# A minibinder against an Ezakiella ArsR/SmtB family transcription factor

The target was an ArsR/SmtB family transcription factor from Ezakiella.

Target sequence: MEEKYIFNEDTVYDFVEMLKALADSSRLKIIHALMDGTLCVSDISEKTGLGQSLVSHHLSILRAVRAVKPRREGKNIFYTIDDDHVKDIFVKGMNHVSHK

Starting binder sequence: DLIEELEEATKILMEELEKVDPDDEEGLEELAFIVMDFFKVLANELKEAKENGDEESAEKIREMYENLYKKAKEKVKSEELDEMFDEFYEEYIQ

Computed backbone of the complex, before any changes:
């Protein structure tokens, strides 16, 4: 059975905004760091080599398009990729540019 | 340059706070969490600037924190943000 999607002005706008948010090397590095699970800002910073201030503002951009989701656990805040569709877009995009 | 990175991060967070739909309660809460993480960064950098005697940087960091707090307070009612600001003020002045 064919997978359905909604195509209208609102979904097109939202998809464009998501693609704009992913069109940044630092934000792709953050997505890559989160592919294996949940991380706090300091762990993302360590894995990506980005300063924590840069990580924080990039996370806000990614959250706005629902690419990542913050969750508070006790006194700490953790980040994950919002859902498997975001992971699939990342993986398929990277595979497309990596294969000849 | 660290101060330029902090200024850029502050500017982006201010812009995201301004853009968020006021009826999107989940989005506001999520953004507040990210802002709270960033407050910890600013507080640590302020402490280091003061320890190094870098009063120009310390003043800029204080201003970033206060501006971001005021913007976040306009958008989100959070006792935790208020607590973080009080702790920042105590460390900064007192």
């Amino acid at each position: 059975m064919e997978e359905k999607y909604i195509f209208n002005e609102d979904t097109v706008y939202d998809f464009v905004e998501m693609l704009k948010a992913l069109a940044d090397s630092s934000r792709l590095k953050i997505i890559h760091a989160l592919m294996d699970g949940t991380l706090c800002v300091s762990d993302i910073s360590e894995k990506t080599g980005l300063g924590q201030s840069l990580v924080s503002h990039h996370l806000s951009i990614l959250r706005a398009v629902r690419a990542v989701k913050p969750r508070r656990e006790g006194k700490n805040i953790f980040y994950t990729i919002d859902d498997d569709h975001v992971k699939d877009i990342f993986v398929k995009g990277m595979n497309h540019v990596s294969h000849k | 340059d660290l101060i330029e990175e902090l200024e850029e991060a502050t500017k982006i967070l201010m812009e995201e706070l301004e853009k968020v739909d006021p009826d999107d309660e989940e989005g506001l809460e999520e953004l507040a969490f990210i802002v709270m993480d960033f407050f910890k960064v600013l507080a640590n950098e302020l402490k280091e600037a003061k320890e190094n005697g870098d009063e120009e940087s310390a003043e800029k960091i204080r201003e970033m924190y206060e501006n971001l707090y005021k913007k976040a307070k306009e958008k989100v009612k959070s006792e935790e943000l208020d607590e973080m600001f009080d702790e920042f003020y105590e460390e900064y002045i007192q």

All structures and binding changes described here were computational predictions, not experimental observations.

## The end of binder helix 1

The first variant changed the binder's Lys19 to Ala, at a helix 1 position with no lasting target contact. It ranked lower than the starting design, which remained the reference, the best design so far. Alanine made no lasting contact either, so the interface did not explain the loss.

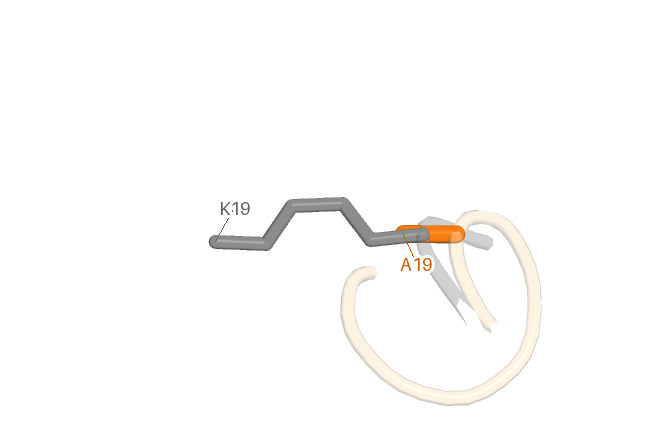
Lys19 to Ala, with the old side chain gray and the new one orange; target residues, blue in close-ups, are too distant to appear. Throughout, dashed lines are the polar contacts of just the one model drawn; a bond that most other predictions lack is treated as absent in the text.

The next variant paired Glu16 to Gln with Glu80 to Asp in helix 4. Glu16 had grazed the target's Ser60, Ile61 and Ala64, and Glu80 had brushed its Arg72. The predicted effect was neutral, and neither mutation was kept. Gln16 rested against Ser60, while the shorter Asp80 lost touch with the target. Both changes may have been minor, or they may have cancelled out.

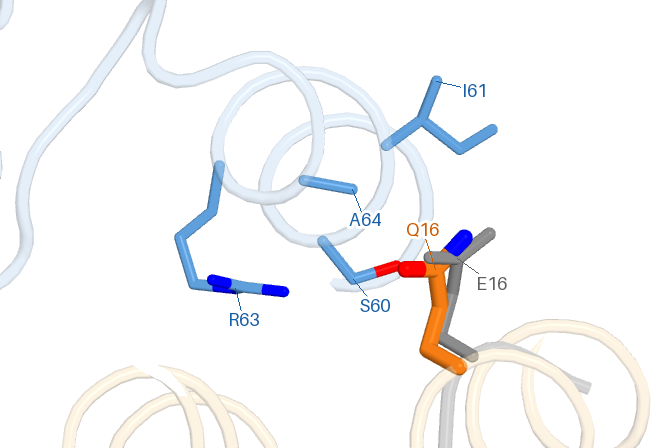
Glu16 to Gln, with the target's Ser60, Ile61, Arg63 and Ala64.

Glu16 to Asn shortened the same lightly engaged side chain. The predicted loss was large, and no reliable binding arrangement emerged. Such faint original contacts hardly explained this, although asparagine suits helices less well than glutamate or glutamine and may have unsettled helix 1.

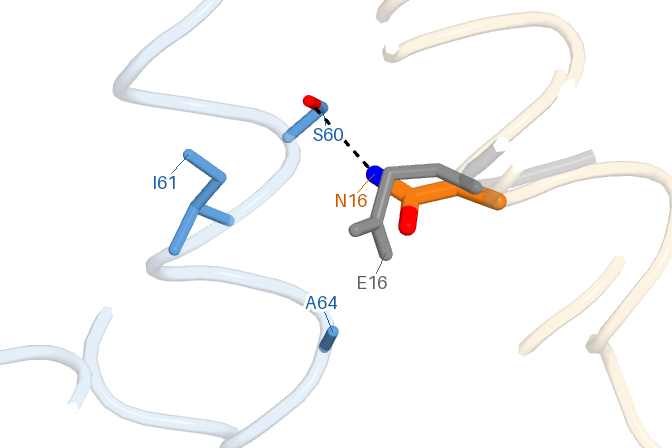
Glu16 to Asn, with the target's Ser60, Ile61 and Ala64.

Glu16 to His put a ring beside the same target patch. This variant was expected to be a weaker binder. His16 hydrogen-bonded to the target's Ser60 and lay against Ser60 and Ile61. Elsewhere, binder Leu6 and Val41 gained contacts, but Ala9 left the target's Ser53 and Ile34 left its Leu59. The ring may have shifted the binder at a cost the new bond could not repay.

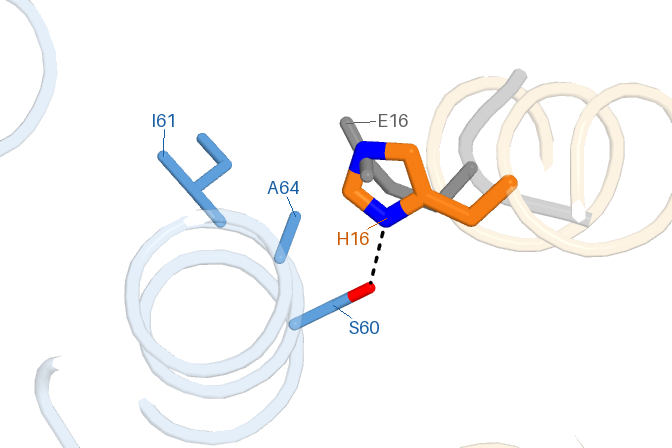
Glu16 to His, with the target's Ser60, Ile61 and Ala64.

## Hydrophobic side chains on helices 2 and 1

In binder helix 2, Val41, which only just reached the target's Gln52 and Ser53, was changed to Ile. The predicted effect was positive, and this variant became the reference. Ile41 packed against Gln52, although binder Asp37 lost contact with the target's own Val41. The extra carbon probably closed a small gap while preserving the branched, nonpolar character of the position.

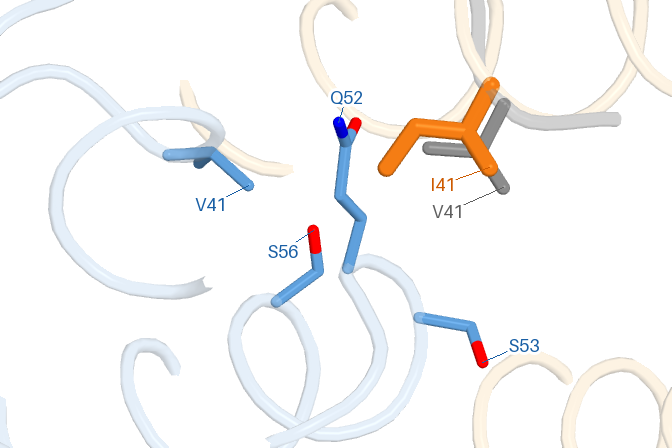
Binder Val41 to Ile, with the target's Val41, Gln52, Ser53 and Ser56.

Phe33 to Gln replaced a helix 2 ring that lay across the target's Pro70, Arg72 and Ile77. The variant ranked far lower and could not be placed on the target with confidence. Proline, isoleucine and the carbon stem of arginine offer a largely nonpolar surface, which a polar amide probably covered poorly.

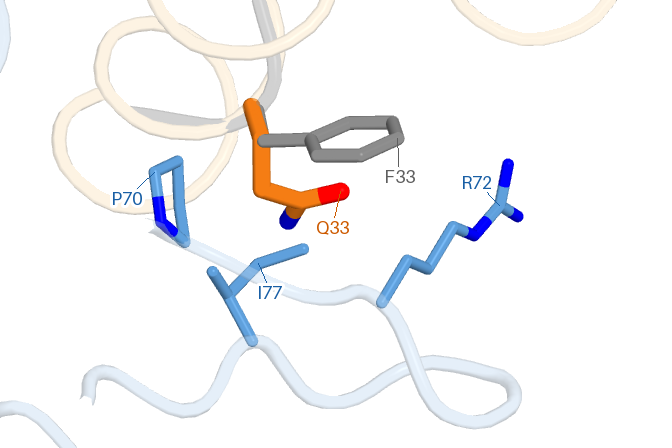
Phe33 to Gln, laid onto the earlier design's pose, with the target's Pro70, Arg72 and Ile77.

Ala9 to Arg was then combined with Phe33 to Leu. Ala9, in helix 1, had sat against the target's Ser53 and His57, and Phe33 against its Pro70, Arg72 and Ile77. A much weaker binder was predicted. Leu33 kept all three partners and added Arg71, while Arg9 hydrogen-bonded to the target's Ser53 and Ser56. However, binder Ile12 came away from the target's His57 and Ile61, and binder Glu30 lost its salt bridge to Arg63. Crowding by the long arginine was plausible, though the pair could not establish it.

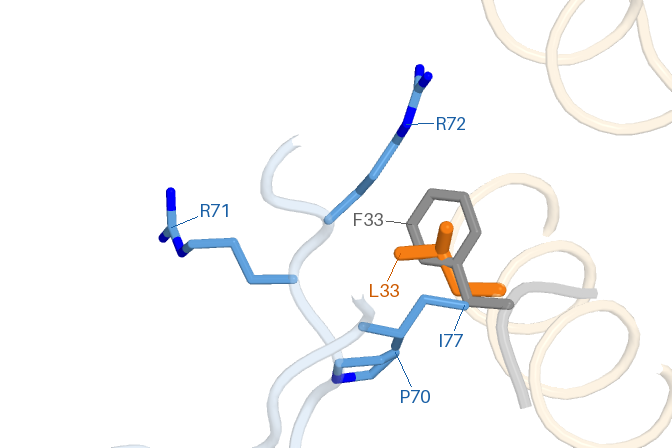
Phe33 to Leu, with the target's Pro70, Arg71, Arg72 and Ile77.

Ala9 to Ile, on its own, enlarged the side chain facing the target's Ser53 and His57. The predicted effect was strongly negative. Ile9 kept both partners and some contacts formed elsewhere, but binder Ile12 again lost the target's His57 and Ile61, and Ile34 lost its Pro70. Position 9 seemed to lie so close to the target that extra bulk pushed the next helical turn away.

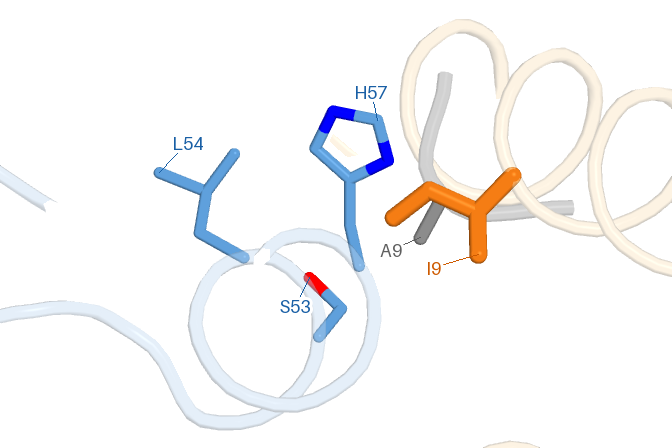
Ala9 to Ile, with the target's Ser53, Leu54 and His57.

Ile12 to Leu came with Gly27 to Ser in helix 2. Ile12 had packed against the target's His57 and Ile61, and Gly27 had skimmed its Arg63. The pair ranked below the reference. Both new residues had the same partners as before, leaving the loss unexplained and attributable to neither mutation alone.

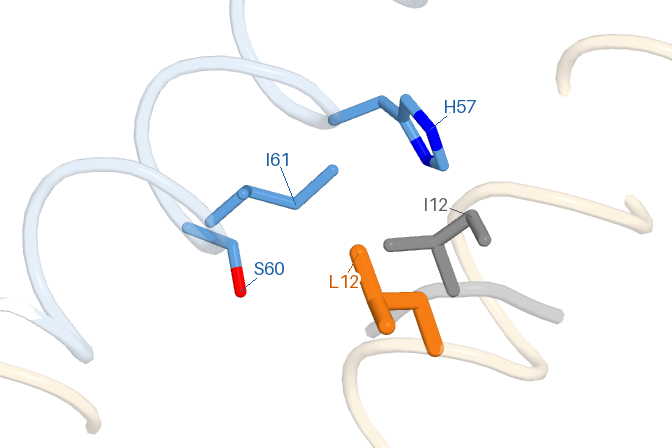
Ile12 to Leu, with the target's His57, Ser60 and Ile61.

## Helix 2 against the target's strands

Glu26 to Lys and Ile34 to Asp altered two helix 2 contacts. Glu26 had formed a salt bridge with the target's Lys69, and Ile34 had nestled among its Ser60, Arg63, Pro70 and Tyr79. The result was a large predicted loss, with no dependable model of the complex. Either mutation could have been responsible: one set a positive charge against a lysine, and the other put a carboxylate where nonpolar packing had been.

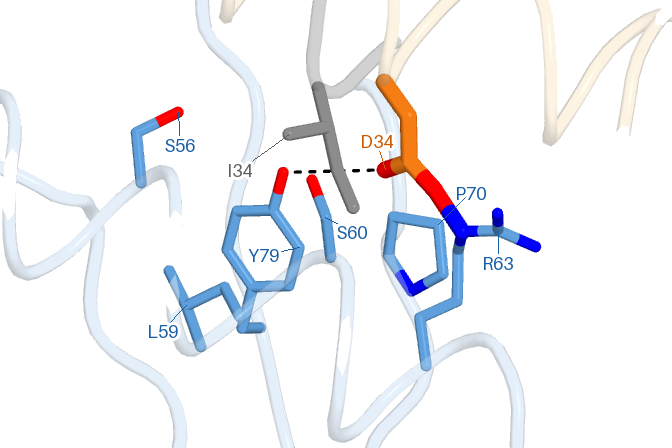
Ile34 to Asp, with the target's Ser56, Leu59, Ser60, Arg63, Pro70 and Tyr79.

Phe33 to Leu returned, now alongside Ala43 to Gly. Phe33 had covered the target's Pro70, Arg72 and Ile77, whereas Ala43, also in helix 2, had no persistent contact. This variant was expected to be a stronger binder, and both mutations entered the reference. Leu33 held the same three partners, and Gly43 stayed off the target. The contacts did not reveal which change helped, but the patch apparently accepted a nonpolar side chain without a ring. That also pointed toward Arg9 as the earlier problem.

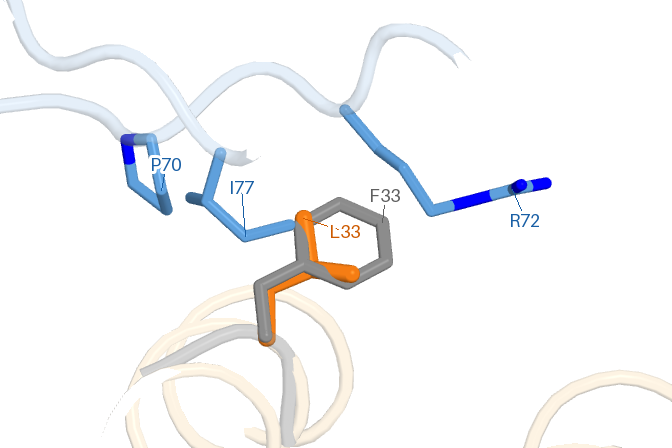
Phe33 to Leu, with the target's Pro70, Arg72 and Ile77.

## The start of helix 1

Glu5 to Arg and Glu8 to Ser removed two acidic side chains. Glu5 had leaned on the target's Leu54, and Glu8 had lightly touched its His57. The predicted effect was negative. Arg5 merely brushed the target's Ser53 and Ser8 had no stable contact, although binder Asp24 gained a salt bridge to the target's Arg66. Losing the Leu54 contact may have mattered, as may reducing the negative charge facing a target surface rich in basic residues.

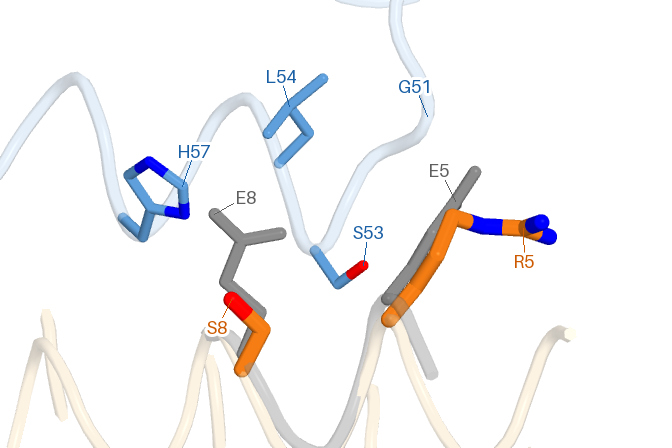
Glu5 to Arg and Glu8 to Ser, with the target's Gly51, Ser53, Leu54 and His57.

## The middle of helix 2 and its neighbors

Leu33 to Pro was paired with Asp37 to Gly. Leu33 had rested on the target's Pro70, Arg72 and Ile77, while Asp37 had touched its Ile77 and hydrogen-bonded to its Tyr79. The variant ranked far below the reference, and its binding mode was uncertain. Proline interrupts a helix's backbone hydrogen bonds and glycine loosens the chain, so helix 2 may have been destabilized, besides losing the side chain that bonded to Tyr79.

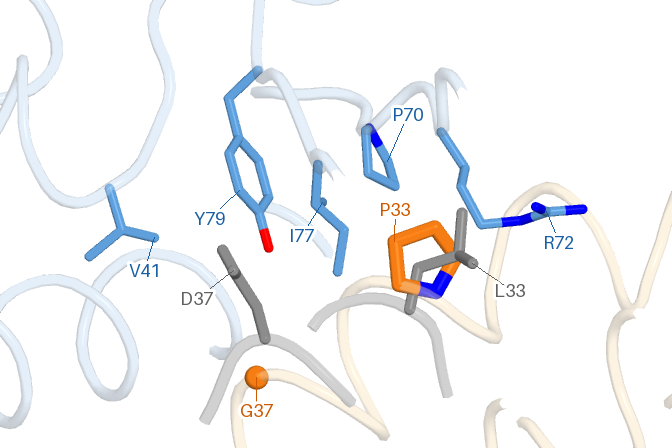
Leu33 to Pro and Asp37 to Gly, with the target's Val41, Pro70, Arg72, Ile77 and Tyr79.

Leu31 to Met accompanied Asp37 to Glu. Leu31 had been at the fringe of the target's Ser60 and Arg63, and Asp37 had engaged its Ile77 and Tyr79. The ranking was essentially unchanged, so the reference stood. Met31 settled against Ser60 and Arg63, and Glu37 kept both partners while also reaching the target's Val41. Gains elsewhere came with losses at binder Ile34, Phe38 and Met84. The longer acid seemed tolerable, probably because it still accepted the hydrogen bond from Tyr79.

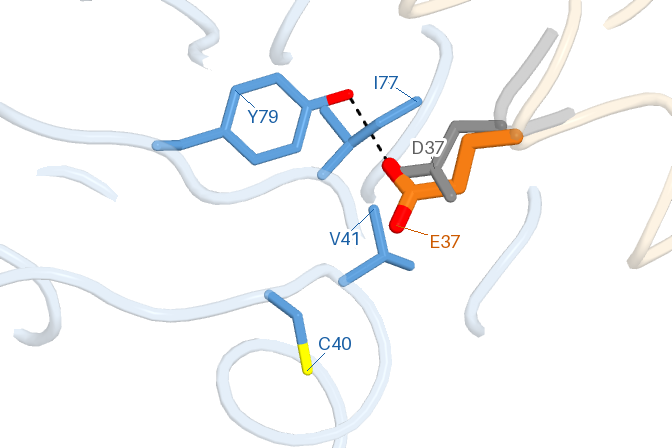
Asp37 to Glu, with the target's Cys40, Val41, Ile77 and Tyr79.

Ile12 to Ser and Asp37 to Lys changed both helices at once. Ile12 had contacted the target's His57 and Ile61, and Asp37 had made the hydrogen bond to its Tyr79. The predicted effect was sharply negative, and no trustworthy complex was obtained. Lysine cannot accept that bond, and it would bring positive charge near the target's basic strand region. This was a possible cause, but the pair did not separate the two mutations.

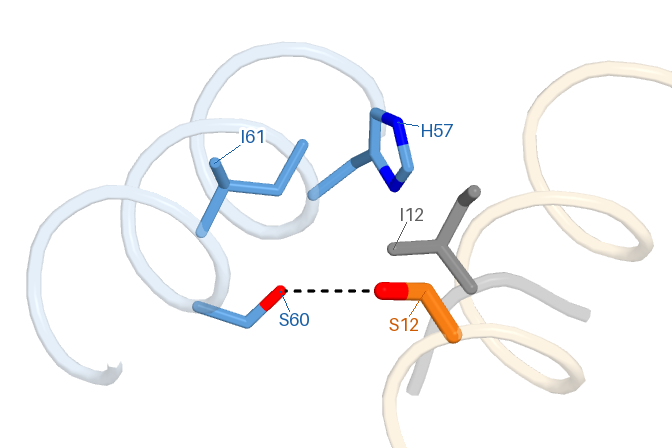
Ile12 to Ser, with the target's His57, Ser60 and Ile61.

Ile34 to Val was combined with Glu80 to Lys. In the current reference, Ile34 touched the target's Leu59, Ser60, Arg63, Pro70 and Tyr79, and Glu80 formed a salt bridge with its Arg72. This variant was expected to be a far weaker binder. Val34 no longer reached Leu59 or Arg63, Lys80 lost touch with Arg72, and binder Phe38 left the target's Ser56. Thinner packing and the reversed charge could each have contributed.

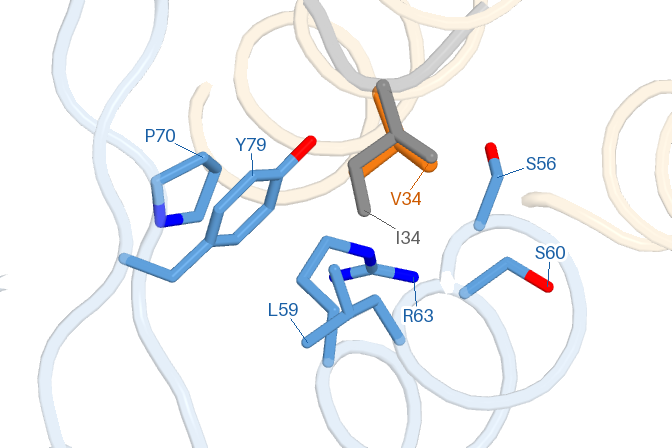
Ile34 to Val, with the target's Ser56, Leu59, Ser60, Arg63, Pro70 and Tyr79.

## Helix 1 along the target's Ser53 and His57

Glu5 to His came with Ala9 to Gln. Glu5 had contacted the target's Leu54, and Ala9 its Ser53 and His57. The predicted loss was large. His5 only grazed Leu54 and His57, while Gln9 hydrogen-bonded to the target's Ser56, Ser60 and backbone. Binder Ile12 lost His57, and the salt bridge to the target's Arg63 passed from Glu30 to Glu16. Although His5 may have contributed, every larger residue tried at position 9 came with Ile12 leaving His57, suggesting that new hydrogen bonds could not offset crowding.

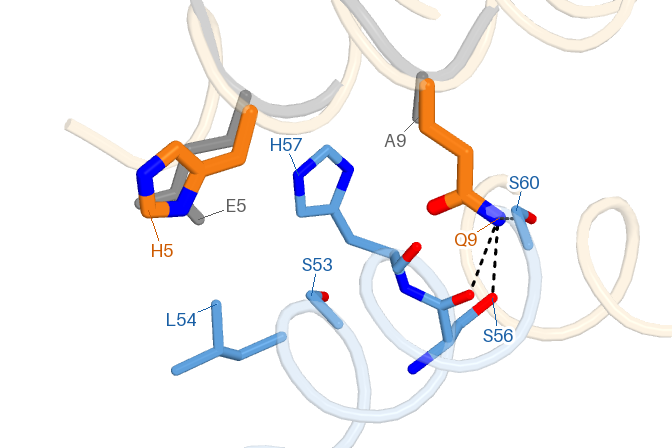
Ala9 to Gln and Glu5 to His, with the old binder laid onto the new pose and the target's Ser53, Leu54, Ser56, His57 and Ser60.

Leu6 to Gln was tried with Ile12 to Ser. Leu6 had made glancing contact with the target's Ser53, and Ile12 had packed against its His57 and Ile61. The pair gave a predicted gain and became the reference. Gln6 remained peripheral, whereas Ser12 gave up Ile61 but stayed against His57 and hydrogen-bonded to both His57 and Ser60. A small hydroxyl group plausibly suited these polar partners, though Gln6 may have shared the credit. The result also implicated Lys37 in the earlier variant containing Ser12.

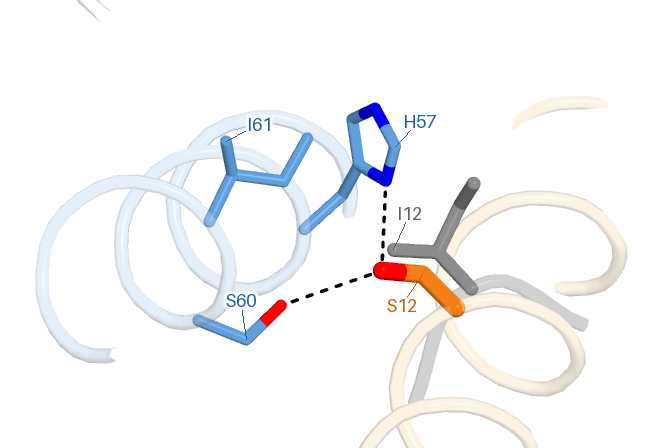
Ile12 to Ser, with the target's His57, Ser60 and Ile61.

Gln6 to Tyr placed an aromatic ring where glutamine had scarcely touched the target's Ser53. The variant ranked lower and was not kept. Tyr6 did pack against Ser53, so the contacts gave no clear reason; a small polar serine may simply have offered little reward for a large ring.

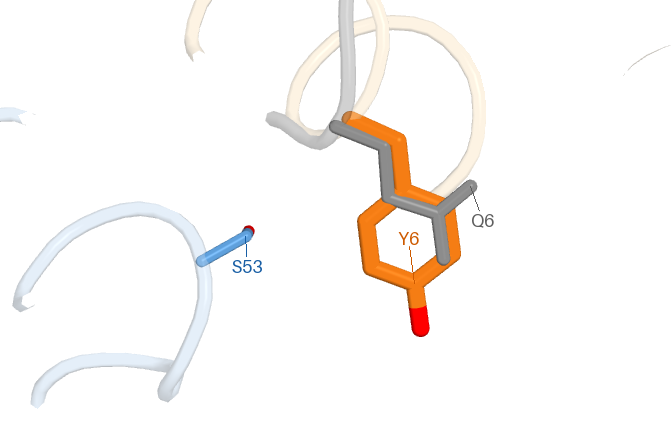
Gln6 to Tyr, with the target's Ser53.

## The whole interface

The best design carried Leu6 to Gln, Ile12 to Ser, Phe33 to Leu, Val41 to Ile and Ala43 to Gly. It ranked far higher than the start, and its interface was predicted with confidence.

Final binder sequence: DLIEEQEEATKSLMEELEKVDPDDEEGLEELALIVMDFFKILGNELKEAKENGDEESAEKIREMYENLYKKAKEKVKSEELDEMFDEFYEEYIQ

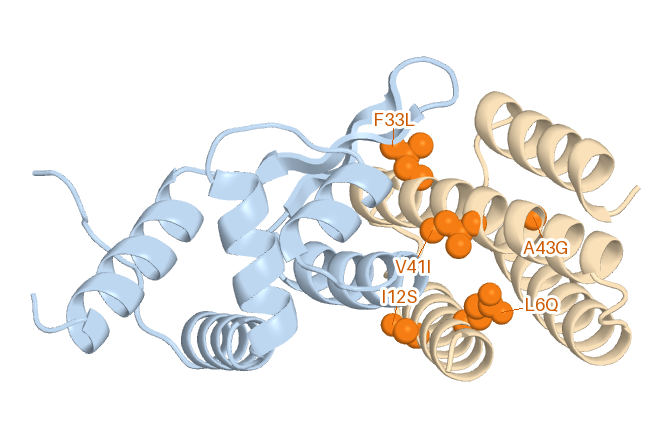
The final complex, with the target pale blue, the binder pale orange and side chains that differ from the start as orange spheres.

On binder helix 2, the predictions favored nonpolar side chains: Leu33 over the target's Pro70, Arg72 and Ile77, Ile34 between its helix and strands, and Ile41 against its Gln52. Ile41 was the only gain isolated by a single mutation. Position 37 appeared to need an acid, Asp or Glu, to accept the hydrogen bond from the target's Tyr79. Binder Phe38 against the target's Ser53 and Ser56, and Lys40 bonded to its Lys75 backbone, were retained but never varied.

On helix 1, the predictions favored small residues close to the target's helix: Ala9 against Ser53, and Ser12, introduced with Gln6, bonding to His57 and Ser60. The best design also kept Glu5 against the target's Leu54, while binder Glu26, Glu30 and Glu80 paired with the target's Lys69, Arg63 and Arg72, respectively.

The changes to avoid, according to the predictions, were bulk at binder position 9, a polar amide at 33, Asn or His at 16, Tyr at 6 and Ala at 19. Evidence from paired mutations also argued against shrinking or charging Ile34, breaking the middle of helix 2, and turning interface acids into bases. Additional contacts were no guarantee of a predicted gain, especially when existing ones were displaced.